The target is a DUF4258 domain-containing protein from a Planctomycetota bacterium, and the sequence used here may be just one domain of it.

Target sequence: MNDVRVDYHWDSRPGGNIDHIRDHGLTTTMWETLYLHRHSEWTDKDDATVSVAESRLHGRLYRIVYEVDDGITPIAIIPITGFPITGFPIPRRALRRTP

The starting binder, an antibody Fv: VH: QVQLQESGPGLVAPSQSLSITCTVSGFSLTEDLVNWVRQPPGKGLEWLGMINTDGSPSYNSALKSRLSISKDNSKSQVFLKMNSLHTDDTARYYCAREGATGMDYWGQGTTVTVSS VL: DIVLTQSPASLSASVGETVTITCRASGNIYGQLAWYQQKQGKSPQLLVYYASNLADGVPSRFSGSGSGTQYSLKINSLQPDDFGSYYCQHSLARRTFGGGTKLEIK

Here is the predicted structure of the unmutated complex.
Amino acid sequence: MNDVRVDYHWDSRPGGNIDHIRDHGLTTTMWETLYLHRHSEWTDKDDATVSVAESRLHGRLYRIVYEVDDGITPIAIIPITGFPITGFPIPRRALRRTP
Amino acid sequence: QVQLQESGPGLVAPSQSLSITCTVSGFSLTEDLVNWVRQPPGKGLEWLGMINTDGSPSYNSALKSRLSISKDNSKSQVFLKMNSLHTDDTARYYCAREGATGMDYWGQGTTVTVSS
Amino acid sequence: DIVLTQSPASLSASVGETVTITCRASGNIYGQLAWYQQKQGKSPQLLVYYASNLADGVPSRFSGSGSGTQYSLKINSLQPDDFGSYYCQHSLARRTFGGGTKLEIK
Repeated sequence: MNDVRVDYHWDSRPGGNIDHIRDHGLTTTMWETLYLHRHSEWTDKDDATVSVAESRLHGRLYRIVYEVDDGITPIAIIPITGFPITGFPIPRRALRRTP
Repeated sequence: QVQLQESGPGLVAPSQSLSITCTVSGFSLTEDLVNWVRQPPGKGLEWLGMINTDGSPSYNSALKSRLSISKDNSKSQVFLKMNSLHTDDTARYYCAREGATGMDYWGQGTTVTVSS
Repeated sequence: DIVLTQSPASLSASVGETVTITCRASGNIYGQLAWYQQKQGKSPQLLVYYASNLADGVPSRFSGSGSGTQYSLKINSLQPDDFGSYYCQHSLARRTFGGGTKLEIK
């Protein structure tokens, strides 16, 4: 069930989490899409307050890293970073479906 | 076949500006990142900055005031400019593609010597 | 900014030995660490990405490991072609290289 509303806490200051994901070619919209469509999720090995998930966008597999504050409503998602991990970018010859 | 090639001035006087062009082929600048990395003689690698797929740059914080990175997607070229050169900016300058697996393709690098 | 501390700075080993190079980050980088090899006079080559994944064409005698702030590159059964310099690099925010490890094979 993926209809739970969340608030994403983005920090646009220099060195904030928007900069972190931008350094991997991600916009905030792309990151939020990855979160909503995540197919796996686990706790970071070195920090139990940190969640890690994997998700696909446009044929590329990504890993996203975030904190969850479920003590408030709506639940807050605090993105830390996101980056491609493995994947097969959609081949240019196969990308004839988009205008 | 992914390829990157740097073209720069060779010798530049102190206080002048450096301009290097990275010409790429085998991938699109709208799909992958390009990084700039330099290496002074006998020393380690130093990241200078990168250009994102959307054209926004990111810079080494210590060098940010002297750097400008841009690109021309239609020409498959990435540009590095560094102002106010010192002799310790003498280095080999590389461009490198970054895809899903890190900086997986590098140019041969071009040597820039800053000397009077 | 995250600082990477690489050790040792230089290392000598014989063909057939196993060596380990370490990279310590000043804060959690969530596995966003790569390893590069640079042979003298050549461009760097990617060996390992995201801590433990081998890049295409890299021999299986290379392996990466680690998480959080502690990462390692292990080279089993050293070959003469393995000498050169090794660099770690994080990509949490911006990019930073470690100081390098020069591997000399005897």

The site combines a helical stretch (His20, Arg22, Asp23, His24), strand residues (including Arg60, Arg63, Ile80, Thr81 and Phe83) and loop residues such as Gly25, Asp46 and Ile85. Binder residues are labelled VH or VL, and all others belong to the target. Numbering runs sequentially along each chain and follows no antibody scheme. Every structure and outcome here is computed, not measured. The starting design serves as the first lead.

## Step 1: VH position 56

With VH Ser56Lys, predicted affinity is lower. The CDR-H2 serine only grazes Arg22, and the lysine variant cannot be placed with confidence. A long positive side chain beside an arginine may be unwelcome, but no reliable contacts confirm this.

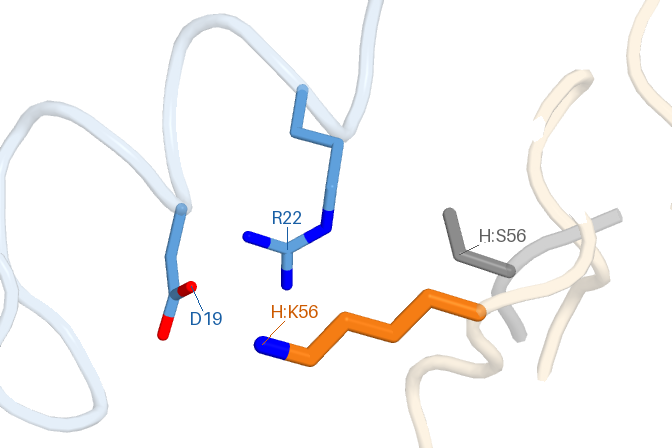
VH Ser56Lys near Asp19 and Arg22, with the old side chain gray, the new one orange and target residues blue. Only one of the repeated predictions is pictured each time, with dashes for its possible hydrogen bonds; the text follows the consensus of the predictions, so the two can differ.

## Step 2: VH positions 31 and 56

VH Glu31Asp with VH Ser56Asp comes out far behind in the prediction. The original residues lightly touch Arg60 and Arg22, respectively. Aspartates might seem natural partners for those arginines, yet no dependable binding geometry emerges, and the two mutations cannot be judged separately here.

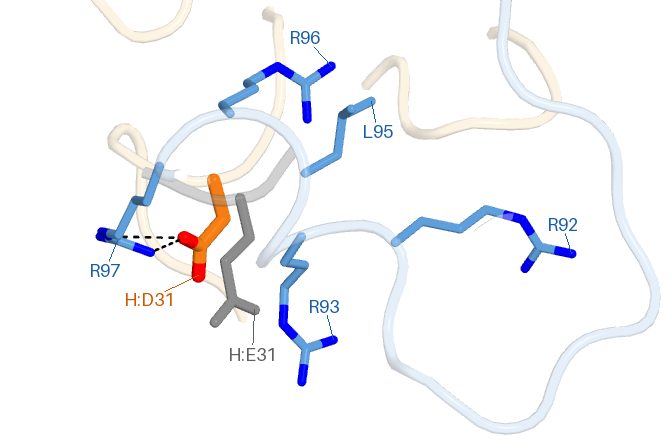
VH Glu31Asp, drawn with Arg92, Arg93, Leu95, Arg96 and Arg97.

## Step 3: VH position 53

Predicted affinity rises with VH Thr53Gln. The CDR-H2 threonine has no consistent contact, whereas the longer glutamine just reaches Gly25 and Arg60. Nearby, VH Ser56 now rests against Arg22. The benefit may come from the loop settling against the target, since the glutamine's own contacts are light. This design becomes the current lead.

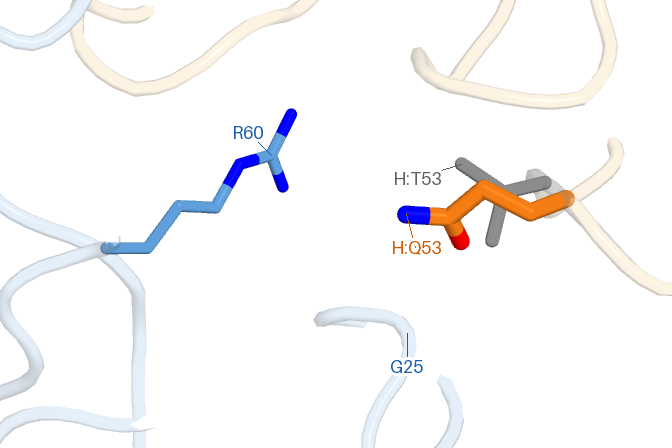
VH Thr53Gln with Gly25 and Arg60.

## Step 4: VH 33 and VL 49

The pair VH Leu33Gln and VL Tyr49Ile is predicted to bind worse. In CDR-H1, the glutamine keeps leucine's packing against His24 and adds a hydrogen bond to the Asp23 backbone. Neither residue at VL framework position 49 holds a steady contact. The binder shifts, bringing VH Thr101 onto Phe83 but taking VH Ser56 off Arg22. An extra hydrogen bond does not guarantee a better interface.

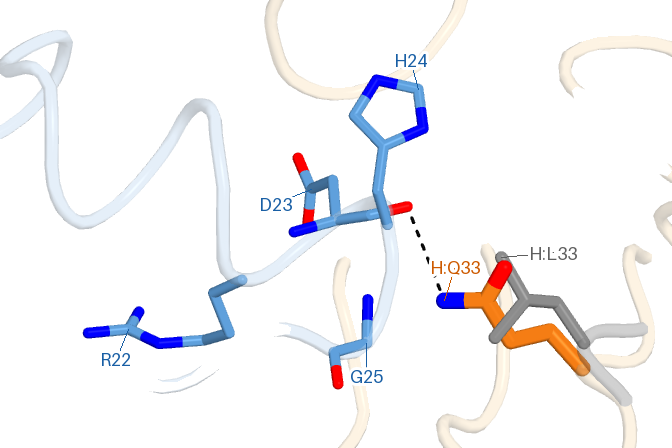
VH Leu33Gln beside Arg22, Asp23, His24 and Gly25.

## Step 5: VH 101 and VL 32

Computed binding goes up with VH Thr101Pro and VL Gln32Leu. In CDR-H3, a threonine that skims Thr86 becomes a proline lying against Phe83. In CDR-L1, leucine gives up glutamine's hydrogen bond to His24 but stays against Phe83. VH Asn52 also gains contact with Gly25, while VH Ala100 leaves Pro84.

Nonpolar side chains from both chains now meet the Phe83 ring, which plausibly explains the gain. Both mutations enter the current lead.

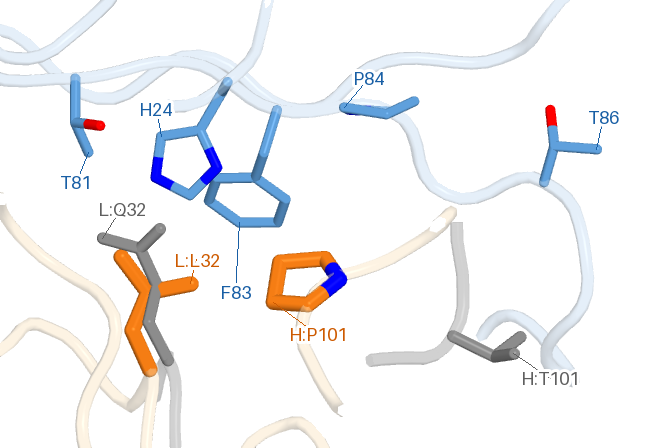
VL Gln32Leu and VH Thr101Pro with His24, Thr81, Phe83, Pro84 and Thr86.

## Step 6: VH position 31

VH Glu31Asp, now on its own, leaves predicted affinity about the same. This CDR-H1 residue hydrogen-bonds to Arg60 through its backbone, so a shorter side chain can keep the bond. The binder shifts, and VL Gly68 loses its backbone bond to Asp46. The lead keeps glutamate. In hindsight, suspicion for step 2 falls on VH Ser56Asp, although the background differs.

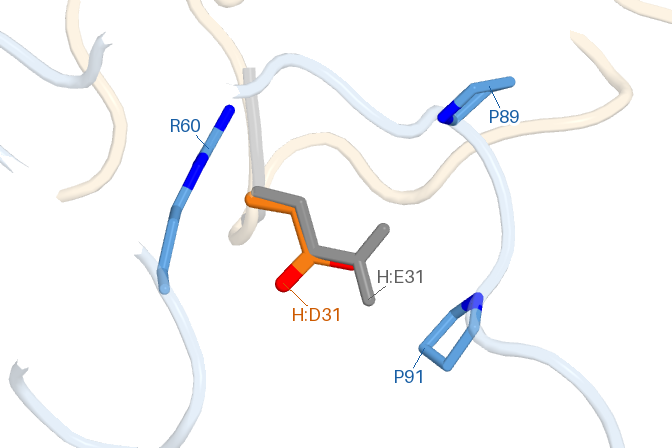
VH Glu31Asp with Arg60, Pro89 and Pro91.

## Step 7: VH 33, VL 92 and VL 93

Together, VH Leu33Ile, VL Leu92Phe and VL Ala93Ser come out ahead in the prediction. Isoleucine sits against His24, which leucine only brushes in the current lead. In CDR-L3, phenylalanine extends leucine's contact with Thr81 to His20 and Ile80, while serine touches His20 more lightly than alanine does. VL Leu32 gains Thr81, though VL Tyr30 loses Val50 and Val65, and VL Gly68 loses its bond to Asp46.

A broad ring bridging helix and strand is an appealing explanation, but the credit belongs to the set. All three mutations are carried forward.

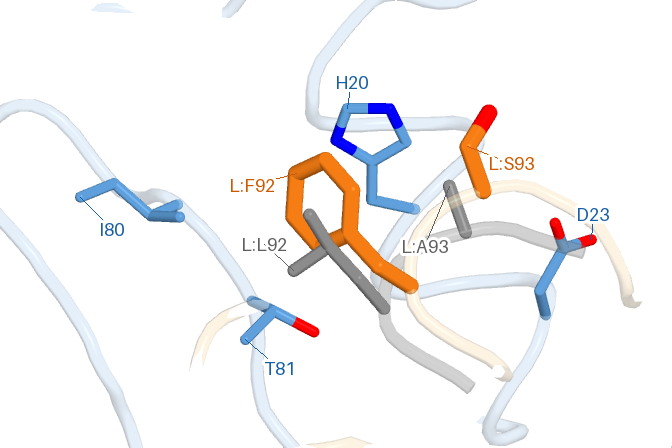
VL Leu92Phe and VL Ala93Ser with His20, Asp23, Ile80 and Thr81.

## Step 8: VH 33 and VL 49

Predicted affinity falls with VH Ile33Tyr and VL Tyr49Met. The new tyrosine packs against His24 and Gly25 and hydrogen-bonds to their backbone, while methionine loses a faint contact with Ile85. As the binder moves, other hydrogen bonds form, but VH Asn52 leaves Gly25, VH Ser56 leaves Arg22 and VL Tyr50 leaves Arg63. As in step 4, either the polar residue at VH 33 or the removal of VL Tyr49 could be responsible.

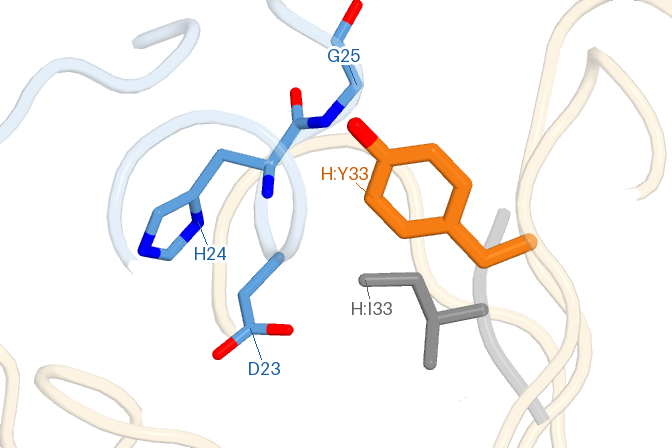
VH Ile33Tyr beside Asp23, His24 and Gly25.

## Step 9: VL position 30

The VL Tyr30Lys variant is predicted to bind worse. Both side chains reach Ile80 from CDR-L1, so the contacts alone do not explain the drop. A flat ring probably covers this nonpolar spot better than a flexible, charged chain.

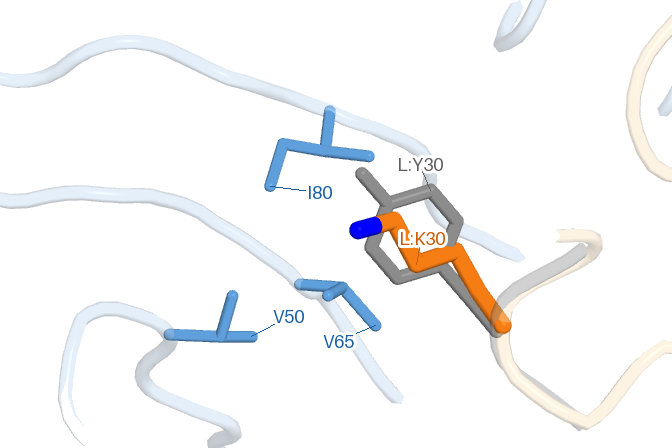
VL Tyr30Lys with Val50, Val65 and Ile80.

## Step 10: VH 53, VL 32 and VL 95

Computed binding goes down sharply with VH Gln53Leu, VL Leu32Lys and VL Arg95Phe. No trustworthy placement is found. In the lead, VL Leu32 lies against Thr81 and Phe83, where a charge could be costly. VL Arg95, in CDR-L3, donates a hydrogen bond to the Asp23 backbone, which a phenylalanine side chain cannot do. Losing the light contacts of VH Gln53 may also contribute.

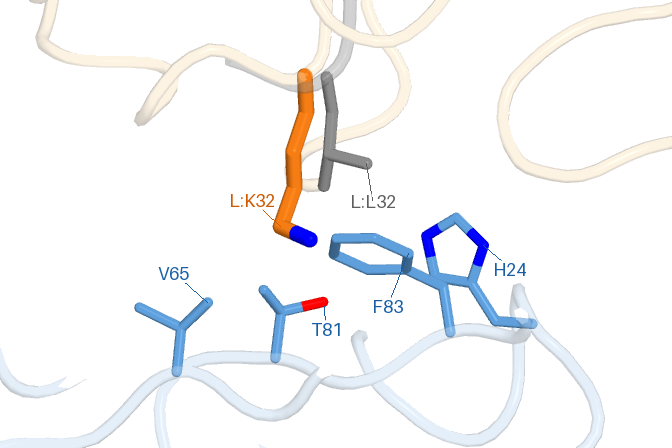
VL Leu32Lys, with the variant laid onto the earlier design's pose, near His24, Val65, Thr81 and Phe83.

## Step 11: VH position 101

For VH Pro101Leu, predicted affinity is lower. Proline nestles against His24 and Phe83, whereas leucine finds no lasting partner. Some packing appears elsewhere, but VH Glu31 and VH Asp32 lose their hydrogen bond and salt bridge to Arg60. Being nonpolar seems insufficient here, and proline's compact ring or its restraint on the loop probably matters.

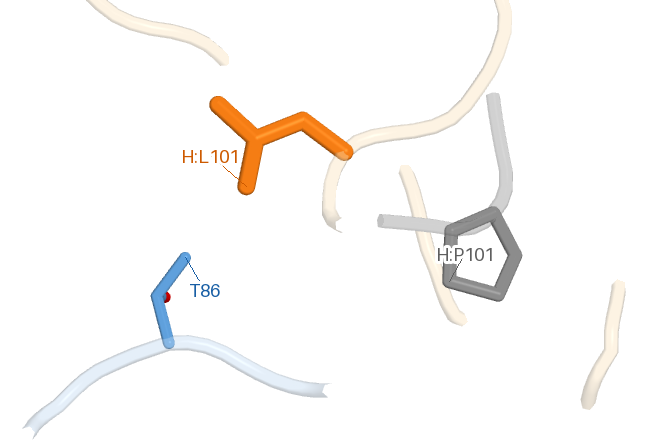
VH Pro101Leu near Thr86, with the old binder laid onto the new pose.

## Step 12: VL positions 91, 92 and 95

The combination of VL Ser91Arg, VL Phe92Asp and VL Arg95Leu is predicted to bind far worse. The model cannot settle on a reliable complex. These mutations put bulk where the serine's backbone bonds to His24, put charge where the ring covers His20, Ile80 and Thr81, and remove the arginine that bonds to Asp23. Any of these could disrupt CDR-L3.

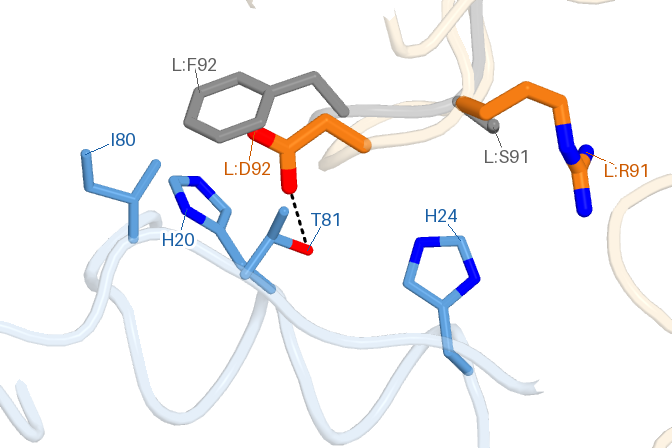
VL Phe92Asp and VL Ser91Arg with His20, His24, Ile80 and Thr81.

## Step 13: VH position 52

VH Asn52Arg comes out roughly level in the prediction. Arginine keeps asparagine's hydrogen bond to the Arg22 backbone and adds a salt bridge with Asp23, while VH Asp54 forms another with Arg22. However, the new positive charge lies close to Arg22, and VH Ser58 loses its bond to Asp23. Gains and costs appear to cancel, and asparagine stays.

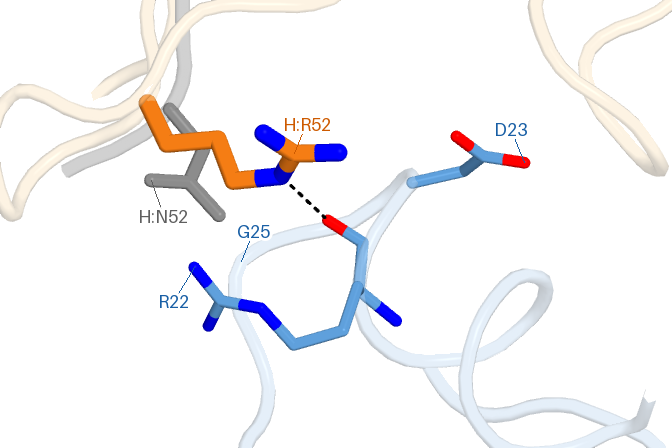
VH Asn52Arg with Arg22, Asp23 and Gly25.

## Step 14: VH positions 52 and 101

Predicted affinity falls steeply with VH Asn52Asp and VH Pro101Gly. Neither new residue keeps a steady contact. Aspartate lacks the amide that can donate a hydrogen bond to the Arg22 backbone, and glycine has no ring to offer His24 and Phe83. The binder shifts, and despite some new packing, CDR-H1 loses its hold on Arg60 and His24.

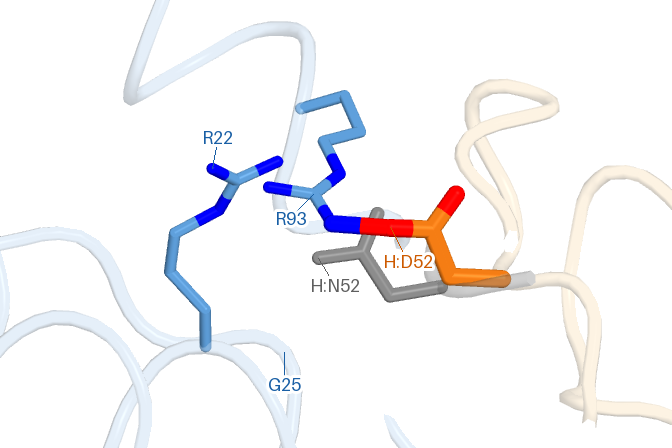
VH Asn52Asp with Arg22, Gly25 and Arg93.

## Step 15: VH 56, VL 32 and VL 50

With VH Ser56Asn, VL Leu32Phe and VL Tyr50Ile, the design lands far behind in the prediction. Asparagine still meets Arg22, and phenylalanine adds His24 to leucine's contacts. In CDR-L2, isoleucine keeps Phe83 but loses Arg63. These modest changes do not account for so large a drop, though crowding around Phe83 is possible.

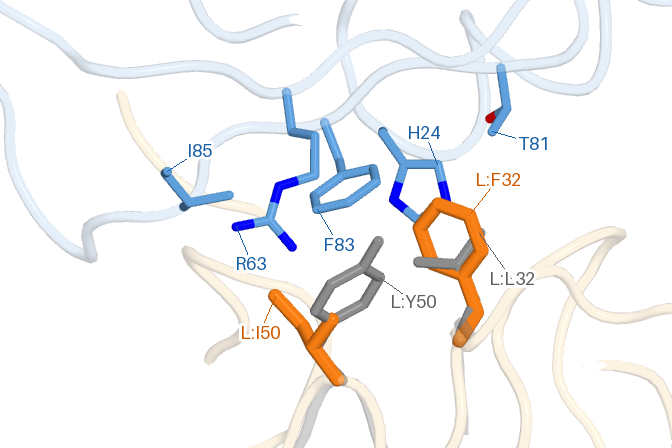
VL Leu32Phe and VL Tyr50Ile with His24, Arg63, Thr81, Phe83 and Ile85.

## Step 16: VH position 58

Computed binding hardly moves with VH Ser58Ala. The CDR-H2 serine's hydrogen bond to Asp23 gives way to a glancing contact, and VH Ser56 comes off Arg22. The bond seems dispensable, perhaps because water can readily take its place. The lead retains serine.

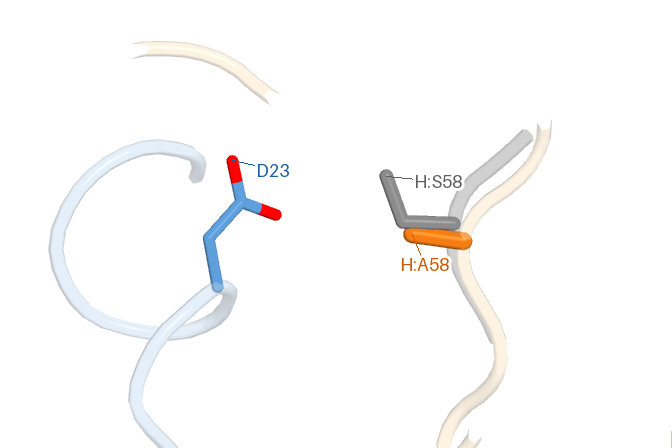
VH Ser58Ala beside Asp23.

## Step 17: VL position 50

After VL Tyr50Phe, predicted affinity is essentially unchanged. The ring remains against Phe83 and trades Arg63 for Ile85, while VL Leu32 loses Thr81. The hydroxyl and the Arg63 contact therefore look optional. Tyrosine stays in the lead.

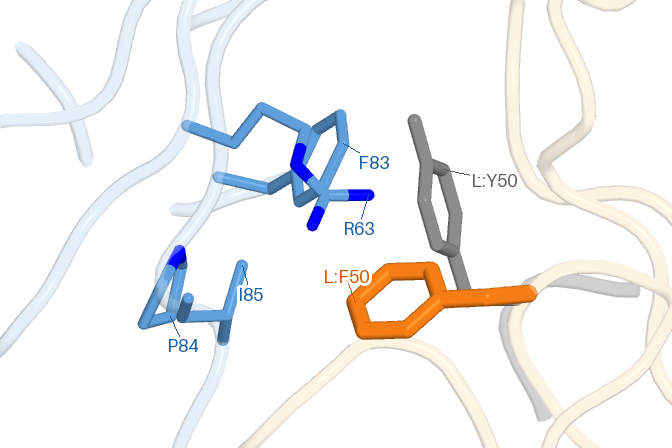
VL Tyr50Phe with Arg63, Phe83, Pro84 and Ile85.

## The resulting design

The best design overall is the one from step 7. It carries VH Leu33Ile, Thr53Gln and Thr101Pro, with VL Gln32Leu, Leu92Phe and Ala93Ser. It is predicted to bind far better than the starting antibody, and its interface is modelled with confidence.

Final sequence: VH: QVQLQESGPGLVAPSQSLSITCTVSGFSLTEDIVNWVRQPPGKGLEWLGMINQDGSPSYNSALKSRLSISKDNSKSQVFLKMNSLHTDDTARYYCAREGAPGMDYWGQGTTVTVSS VL: DIVLTQSPASLSASVGETVTITCRASGNIYGLLAWYQQKQGKSPQLLVYYASNLADGVPSRFSGSGSGTQYSLKINSLQPDDFGSYYCQHSFSRRTFGGGTKLEIK

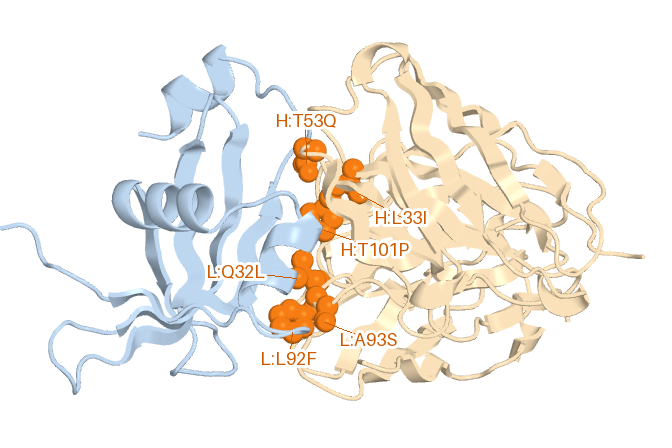
The whole final complex, with the target pale blue, the binder pale orange and side chains that differ from the start as orange spheres.

## What this target wants

The predictions favor close nonpolar packing around Phe83, His24 and Ile80. That means proline at VH 101, leucine at VL 32, isoleucine at VH 33, and aromatic rings at VL 30, 50 and 92. The evidence is most direct for VH 101 and VL 30, which are tested singly. The other preferences rest largely on combined mutations.

Polar contacts frame this packing. VH Asp32 pairs with Arg60, VH 52 suits a hydrogen-bond donor for the Arg22 backbone, and CDR-L3 holds Asp23 and His24 through VL Arg95 and the backbone of VL 91 and 94. Glutamine is favored over threonine at VH 53, and a small serine at VH 56. There is some freedom at VH 31, where either acidic residue serves, and at VH 58, where alanine is tolerated.

The predictions argue against charge on the nonpolar patch or at VH 56, and against replacing VH Pro101. They also suggest caution about removing VL Arg95 or VL Tyr49, though neither is tested alone. Added hydrogen bonds and salt bridges bring no predicted gain here when they come at the expense of the existing fit.